# Reviewing a minibinder against a MarR family regulator

The site on this target, a MarR family transcriptional regulator from Burkholderiaceae, posed a problem of mixed chemistry. Acidic and basic side chains lay close together on its helices and loops, with only modest nonpolar surface among them. A binder had to find something to pack against while placing its own charges among neighbors of both signs.

Target sequence: MTSRKPSSKSKKSPNTAMRRFDLEHFVPYRLLRITTRITAIASRRYAENLGITIPESRVINVLASKGPMSTFQIADNTGMDRAKVSRATQRLTASGRLTRAVNENDKRLILLTLTDSGWTLYQRLLEILEHFEREIADAIHTDGTEQLLKLIGKLDHAFETFPVDDEPE

Starting binder, 86 residues: QTMEEVLEEIRNTKKPEVKRALFDTFEDNLADAEAQALKERRRYLRRQAGPGAGSAAFKERLEGALEEIRQRFKGLREYARNKVYS

All structures were computed, and whether a change strengthened, weakened or preserved binding was likewise calculated rather than measured.

The starting binder met the target mainly through its second helix. Binder V18, A21 and L22 lay against target A47, with V18 also reaching E48 and A21 reaching the loop residues G51 and I52. Farther along, binder D24 formed a salt bridge with target R91, D28 with R87 and R91, and D32 with K84. Binder D24 and D32 also sat near like charges, target E56 and D81 respectively. From the first helix, binder E9 paired with target R44.

A script chose the replacements. Each candidate was built on and compared with the working design, meaning the best sequence up to that point. Replacements always refer to binder positions.

## 1. E17R/D24L

The sequence containing E17R/D24L was predicted to bind more loosely than the starting design and was set aside. Binder E17 had only grazed target L50, G51 and R97, while D24 had packed and paired with R91. The candidate gave no reliable bound structure, so its new contacts were unknown. Arginine may have been repelled by target R97, or leucine may have suited the charged surroundings of R91 poorly, but the pair did not separate these possibilities.

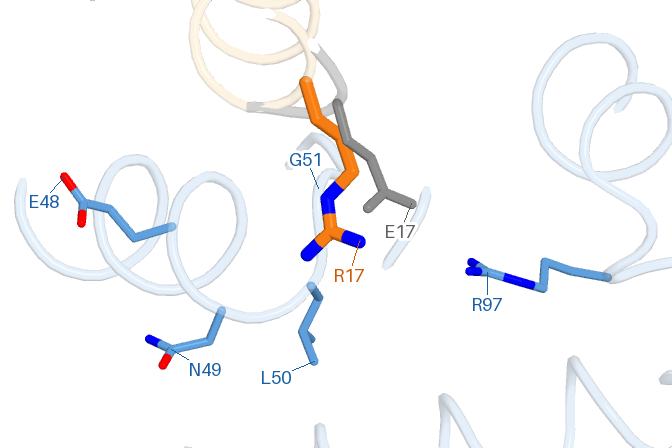
Binder E17R near target L50, G51 and R97, with the old side chain in gray, the new one in orange and target residues in blue. Here and below, any dashes link polar atoms that lie close in one sampled model; a bond that most other predictions lack is treated as absent in the text.

## 2. V18W/R43K

The V18W/R43K variant was expected to associate less readily than the working design and was dropped. Binder V18 had rested on target A47 and E48, whereas binder R43 had made no lasting contact. The variant could not be placed on the target with confidence. A bulky indole in place of a compact valine was the likelier cause, although V18W was not tried alone.

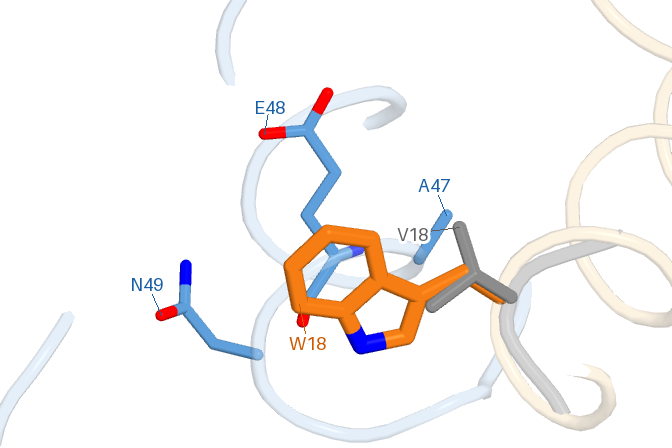
Binder V18W beside target A47, E48 and N49.

## 3. E9Y

E9Y yielded a binder predicted to grip the target less firmly, and the working design stayed as it was. Tyrosine removed the negative charge that had paired this first-helix position with target R44, and no dependable complex emerged. Either the lost salt bridge or difficulty accommodating the ring could have been responsible.

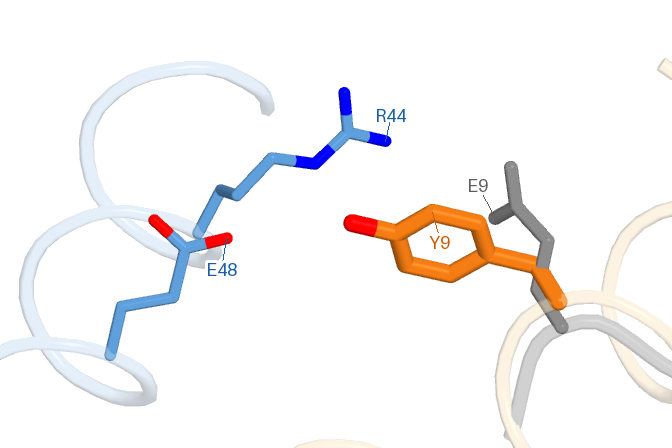
Binder E9Y with target R44 and E48.

## 4. A21G/L22A

With A21G/L22A, the modelled interaction was severely undermined, and neither replacement was kept. Binder A21 had fitted against target A47, G51 and I52, with L22 also covering A47. No convincing binding arrangement was found after both were shortened. The pair probably stripped away much of the nonpolar contact, and glycine may also have loosened the helix.

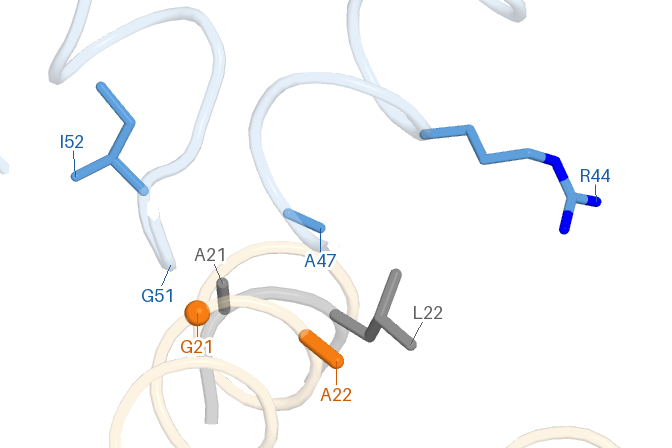
Binder A21G/L22A facing target R44, A47, G51 and I52.

## 5. T25Y

The sequence containing T25Y was computed to bind more loosely and was not retained. Binder T25 had only brushed target S43 and T53, and with tyrosine the binder had no well-defined placement. Light contact need not mean spare room: the threonine may have occupied a gap too narrow for an aromatic ring.

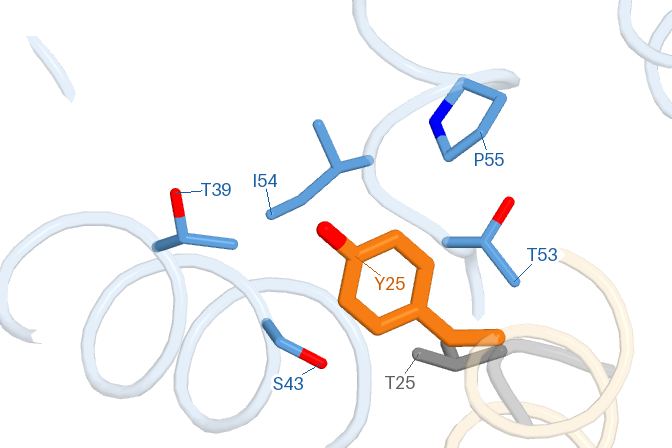
Binder T25Y among target S43, T53, I54 and P55.

## 6. D24N

The D24N variant was predicted to associate more readily and became the working design. Aspartate had formed a salt bridge with target R91, but at the price of lying near the negative charge of target E56. Asparagine, similar in size but neutral, kept the packing on R91 and shed both charge interactions.

Relief from repulsion apparently outweighed the lost bridge, perhaps because binder D28 still paired with R91. The case showed why a salt bridge has to be judged together with the other charges around it.

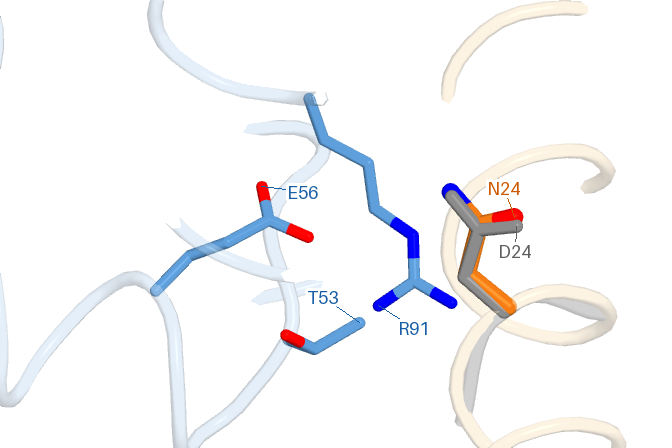
Binder D24N with target T53, E56 and R91.

## 7. E17L/D28E

E17L/D28E yielded a binder expected to hold the target less firmly, so the D24N design remained in place. Leucine at 17 skimmed target G51, as glutamate had. The longer acid at 28 kept the bridges to target R87 and R91, added one to K84 and packed against P55. Binder D32 also ceased to lie close to target D81.

These contacts looked favorable and did not explain the decline. Glutamate's extra flexibility could have carried a cost, as could the change at 17.

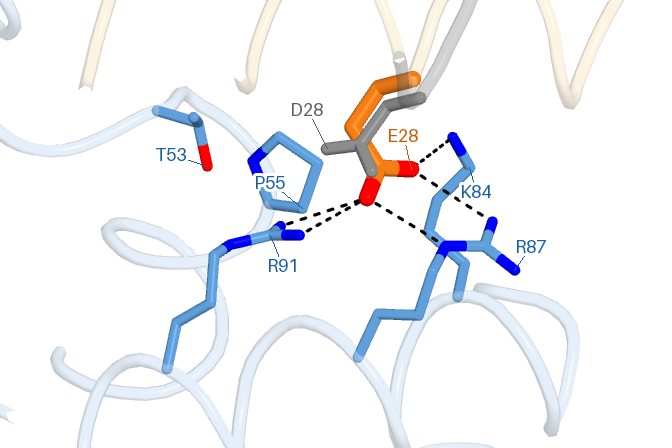
Binder D28E with target P55, K84, R87 and R91.

## 8. D28W

Because of D28W, the predicted interaction was greatly weakened, and the replacement was discarded. Binder D28 had bridged target R87 and R91; with tryptophan, no trustworthy complex was obtained. This single replacement showed how sensitive the position was, plausibly because it both removed the countercharge and forced a large ring among the basic side chains.

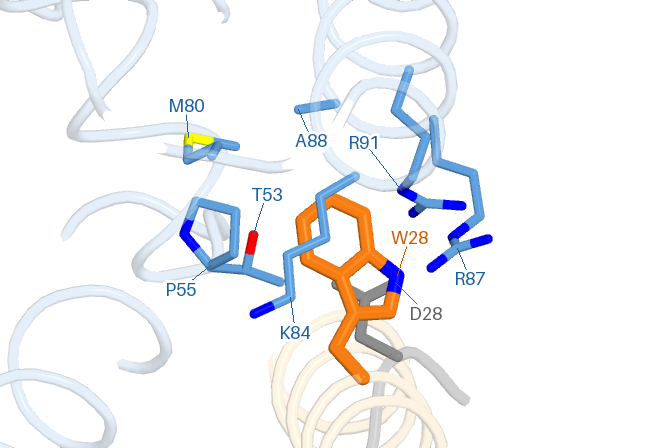
Binder D28W near target P55, K84, R87 and R91.

## 9. E17K/D28E

The sequence containing E17K/D28E was predicted to bind more loosely and was not carried forward. Binder E17 had lightly touched target G51, whereas lysine brought a positive charge close to target R97. E28 again gained P55 packing and a K84 bridge while keeping R87 and R91.

Repulsion at 17 was a reasonable suspect, but it could not account for the earlier decline with neutral leucine. The shared D28E, or the loss of E17 itself, could have explained both.

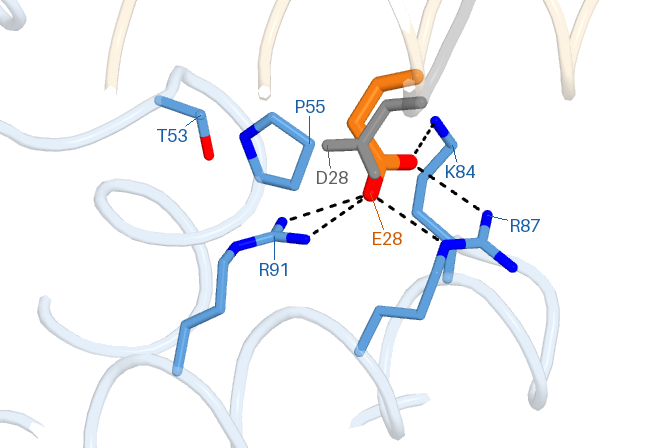
Binder D28E alongside target T53, P55, K84, R87 and R91.

## 10. L22Y/E78D

The L22Y/E78D variant was computed to associate more readily, and both replacements entered the working design. Leucine at 22 had packed only on target A47. Tyrosine kept that contact, extended across E48 and formed a hydrogen bond to it, a good match of ring and hydroxyl to a partly nonpolar, partly acidic surface. Position 78, on the third helix, had no steady contact before or after, so tyrosine was the probable, though unisolated, source of the gain.

The bridge from binder E9 to target R44 disappeared, suggesting that it was dispensable in this setting.

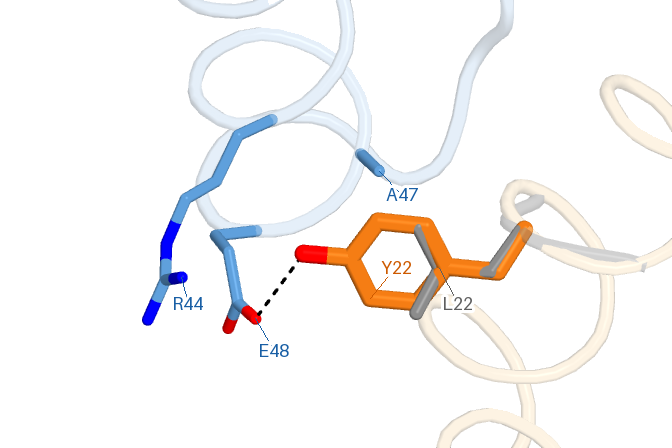
Binder L22Y beside target R44, A47 and E48.

## 11. R61K

R61K yielded a binder predicted to grip about as firmly as the working design, which was left unchanged. Neither arginine nor lysine at this third-helix position engaged the target. A neutral result fitted an exchange that preserved charge away from the interface.

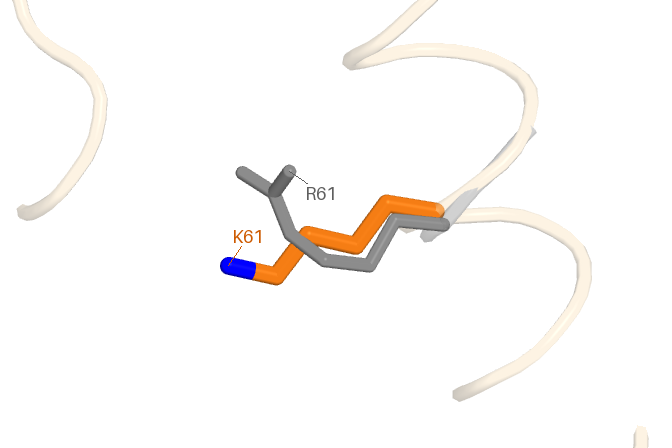
Binder R61K, with no target residue near enough to be drawn.

## 12. E68P

With E68P, the modelled interaction was essentially undisturbed, and the replacement was not adopted. Position 68 of the binder's third helix made no persistent target contact in either form. Proline usually disrupts helices, so this result was no assurance that the binder would fold equally well.

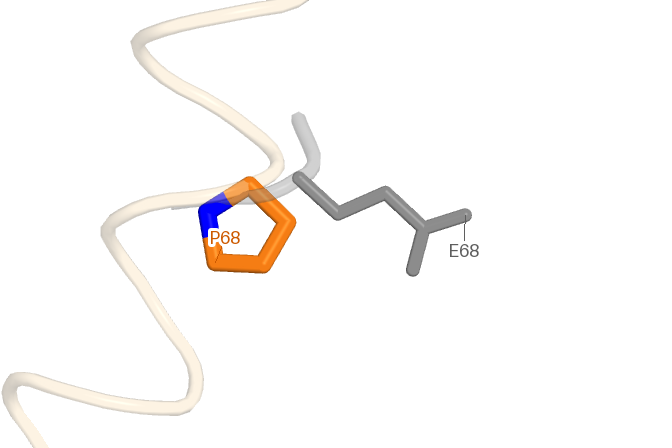
Binder E68P, with no target residue within the close-up.

## 13. V18H

The sequence containing V18H was predicted to bind much more loosely and was rejected. Histidine preserved valine's packing on target A47 and E48 and added a hydrogen bond to the E48 backbone, so the contacts alone did not explain the loss. Possibly, burying a larger, polar ring cost more than the bond returned. Together with the tryptophan candidate, this suggested a preference for a compact nonpolar residue at 18.

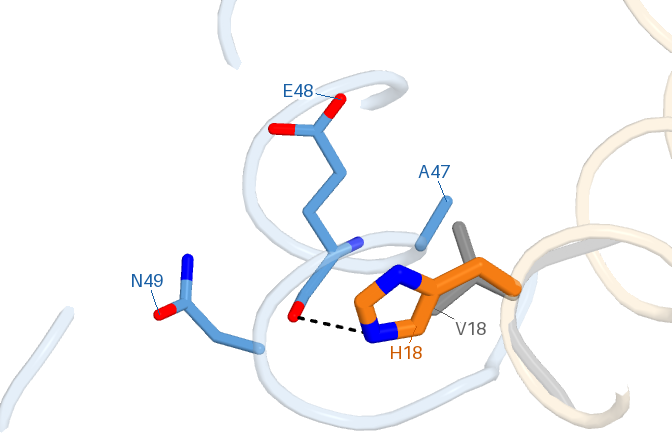
Binder V18H against target A47, E48 and N49.

## 14. N24Y/L38K

The N24Y/L38K variant was expected to associate more readily and became the working design. Tyrosine packed on target R91 as asparagine had, and binder E27 gained a salt bridge to the same arginine. Position 38 stayed out of steady contact.

An aromatic ring offers arginine a broad surface without restoring the negative charge near target E56, and it may have helped position R91 for E27. That was an inference, since a contribution from L38K could not be excluded.

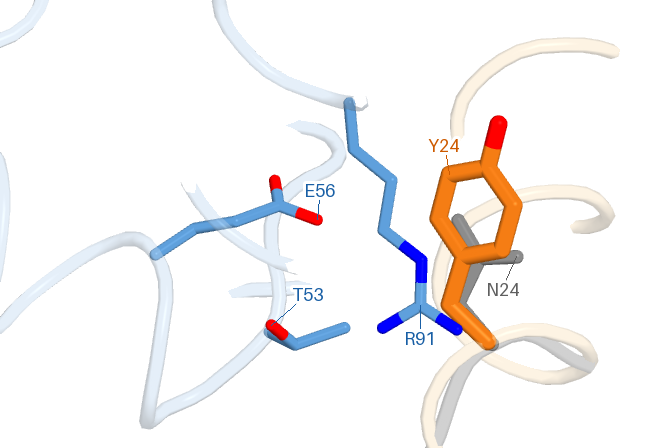
Binder N24Y near target T53, E56 and R91.

## 15. E27D/D28E

E27D/D28E yielded a binder computed to grip less firmly, and both replacements were dropped. The shortened acid at 27 still paired with target R91, while the lengthened one at 28 added K84 to its partners R87 and R91. The bridges themselves gave no reason for the decline.

D28E had now appeared in three weaker candidates, this time with E17 intact. Although it was never tested alone, the pattern suggested that aspartate's shorter reach suited this basic cluster better.

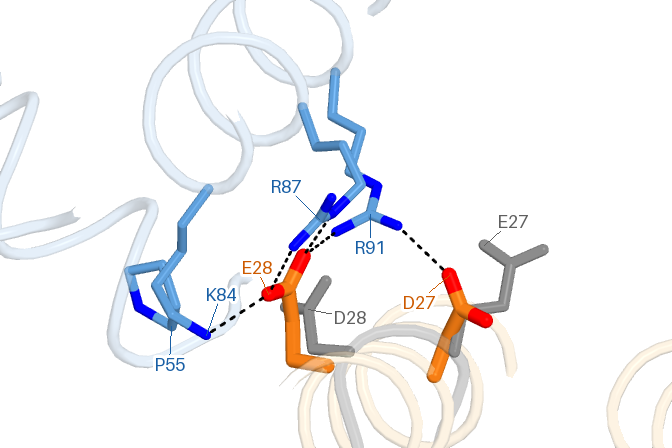
Binder E27D/D28E facing target P55, K84, R87 and R91.

## 16. A21G/D28N

Owing to A21G/D28N, the predicted interaction was badly undermined, and the working design was retained. The binder also moved to a different position on the target. Where A21 had packed on target A47, G51 and I52, glycine merely grazed target P68, T113 and W119. Where D28 had bridged target R87 and R91, asparagine lay against W119 and Y122, hydrogen bonding to the latter.

These contacts belonged to the displaced arrangement. Removing a close-fitting methyl group and a central charge together probably left too little to hold the original one, though their shares were unresolved.

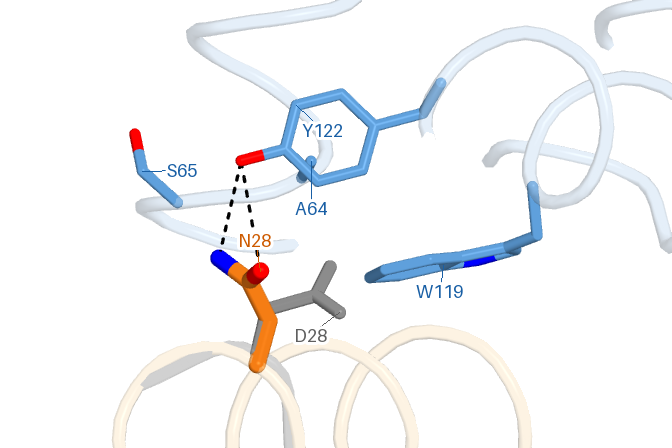
Binder D28N near target A64, S65, W119 and Y122, with the old binder superimposed on the new pose.

## 17. A56P/R61K

The sequence containing A56P/R61K was predicted to bind with roughly unchanged tightness and did not displace the working design. Both third-helix positions remained without stable target contacts. Binder Y24 picked up packing against target T53, but with no evident benefit.

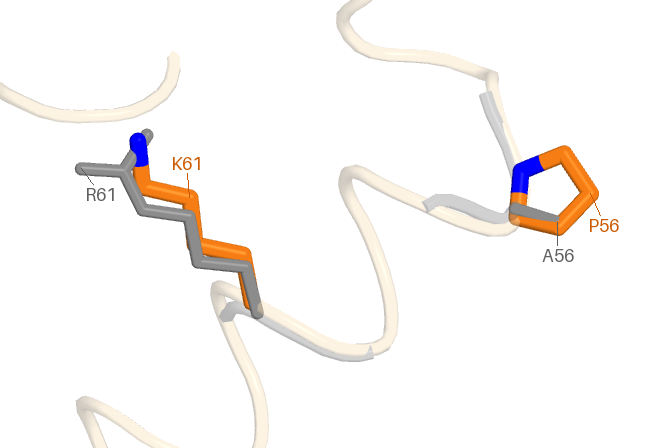
Binder A56P/R61K, with no target residue close enough to show.

## 18. V18E/Y24F

The V18E/Y24F variant was predicted to associate far less readily and was set aside. Glutamate at 18 lost valine's packing on target A47 and placed a negative charge against target E48. Binder Y22 lost its packing on E48 as well. Phenylalanine at 24 still lay on target R91, as tyrosine had.

Charge repulsion at 18 was the more persuasive explanation, consistent with the other poor results there. The value of the Y24 hydroxyl remained open.

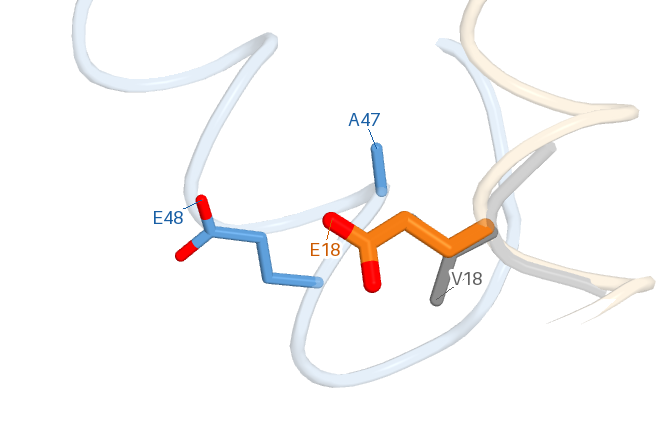
Binder V18E beside target A47 and E48.

## The resulting design and what the target favors

The best design overall was candidate 14, which differed from the start by L22Y/D24Y/L38K/E78D. It was predicted to bind far better than the starting sequence, with a confidently modelled interface.

Final binder: QTMEEVLEEIRNTKKPEVKRAYFYTFEDNLADAEAQAKKERRRYLRRQAGPGAGSAAFKERLEGALEEIRQRFKGLRDYARNKVYS

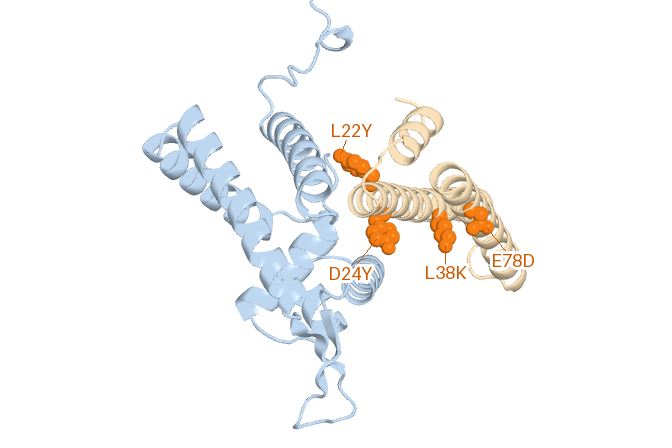
The whole final complex, with the target in pale blue, the binder in pale orange and side chains that differ from the start as orange spheres.

The predictions favored a second helix that met two distinct surfaces. Against target A47, E48, G51 and I52, they favored compact nonpolar side chains, valine at binder 18 and alanine at 21, with tyrosine at 22 to cover A47 and hydrogen bond to E48. Against the basic cluster, they favored a neutral residue at binder 24, with tyrosine on target R91 in the best design, and acids beyond it: E27 for R91 and the short D28 for R87 and R91. Binder D32 paired with target K84 despite nearby D81, but was never varied.

The choices to avoid, by these predictions, were bulky, polar or acidic residues at binder 18, a negative charge at 24 beside target E56, and tyrosine at 9 or 25. Glycine at 21 and any departure from aspartate at 28 also accompanied weaker predicted binding, though mostly in paired replacements. Third-helix changes made on their own offered little, and an added salt bridge or hydrogen bond was not by itself a sign of a better design.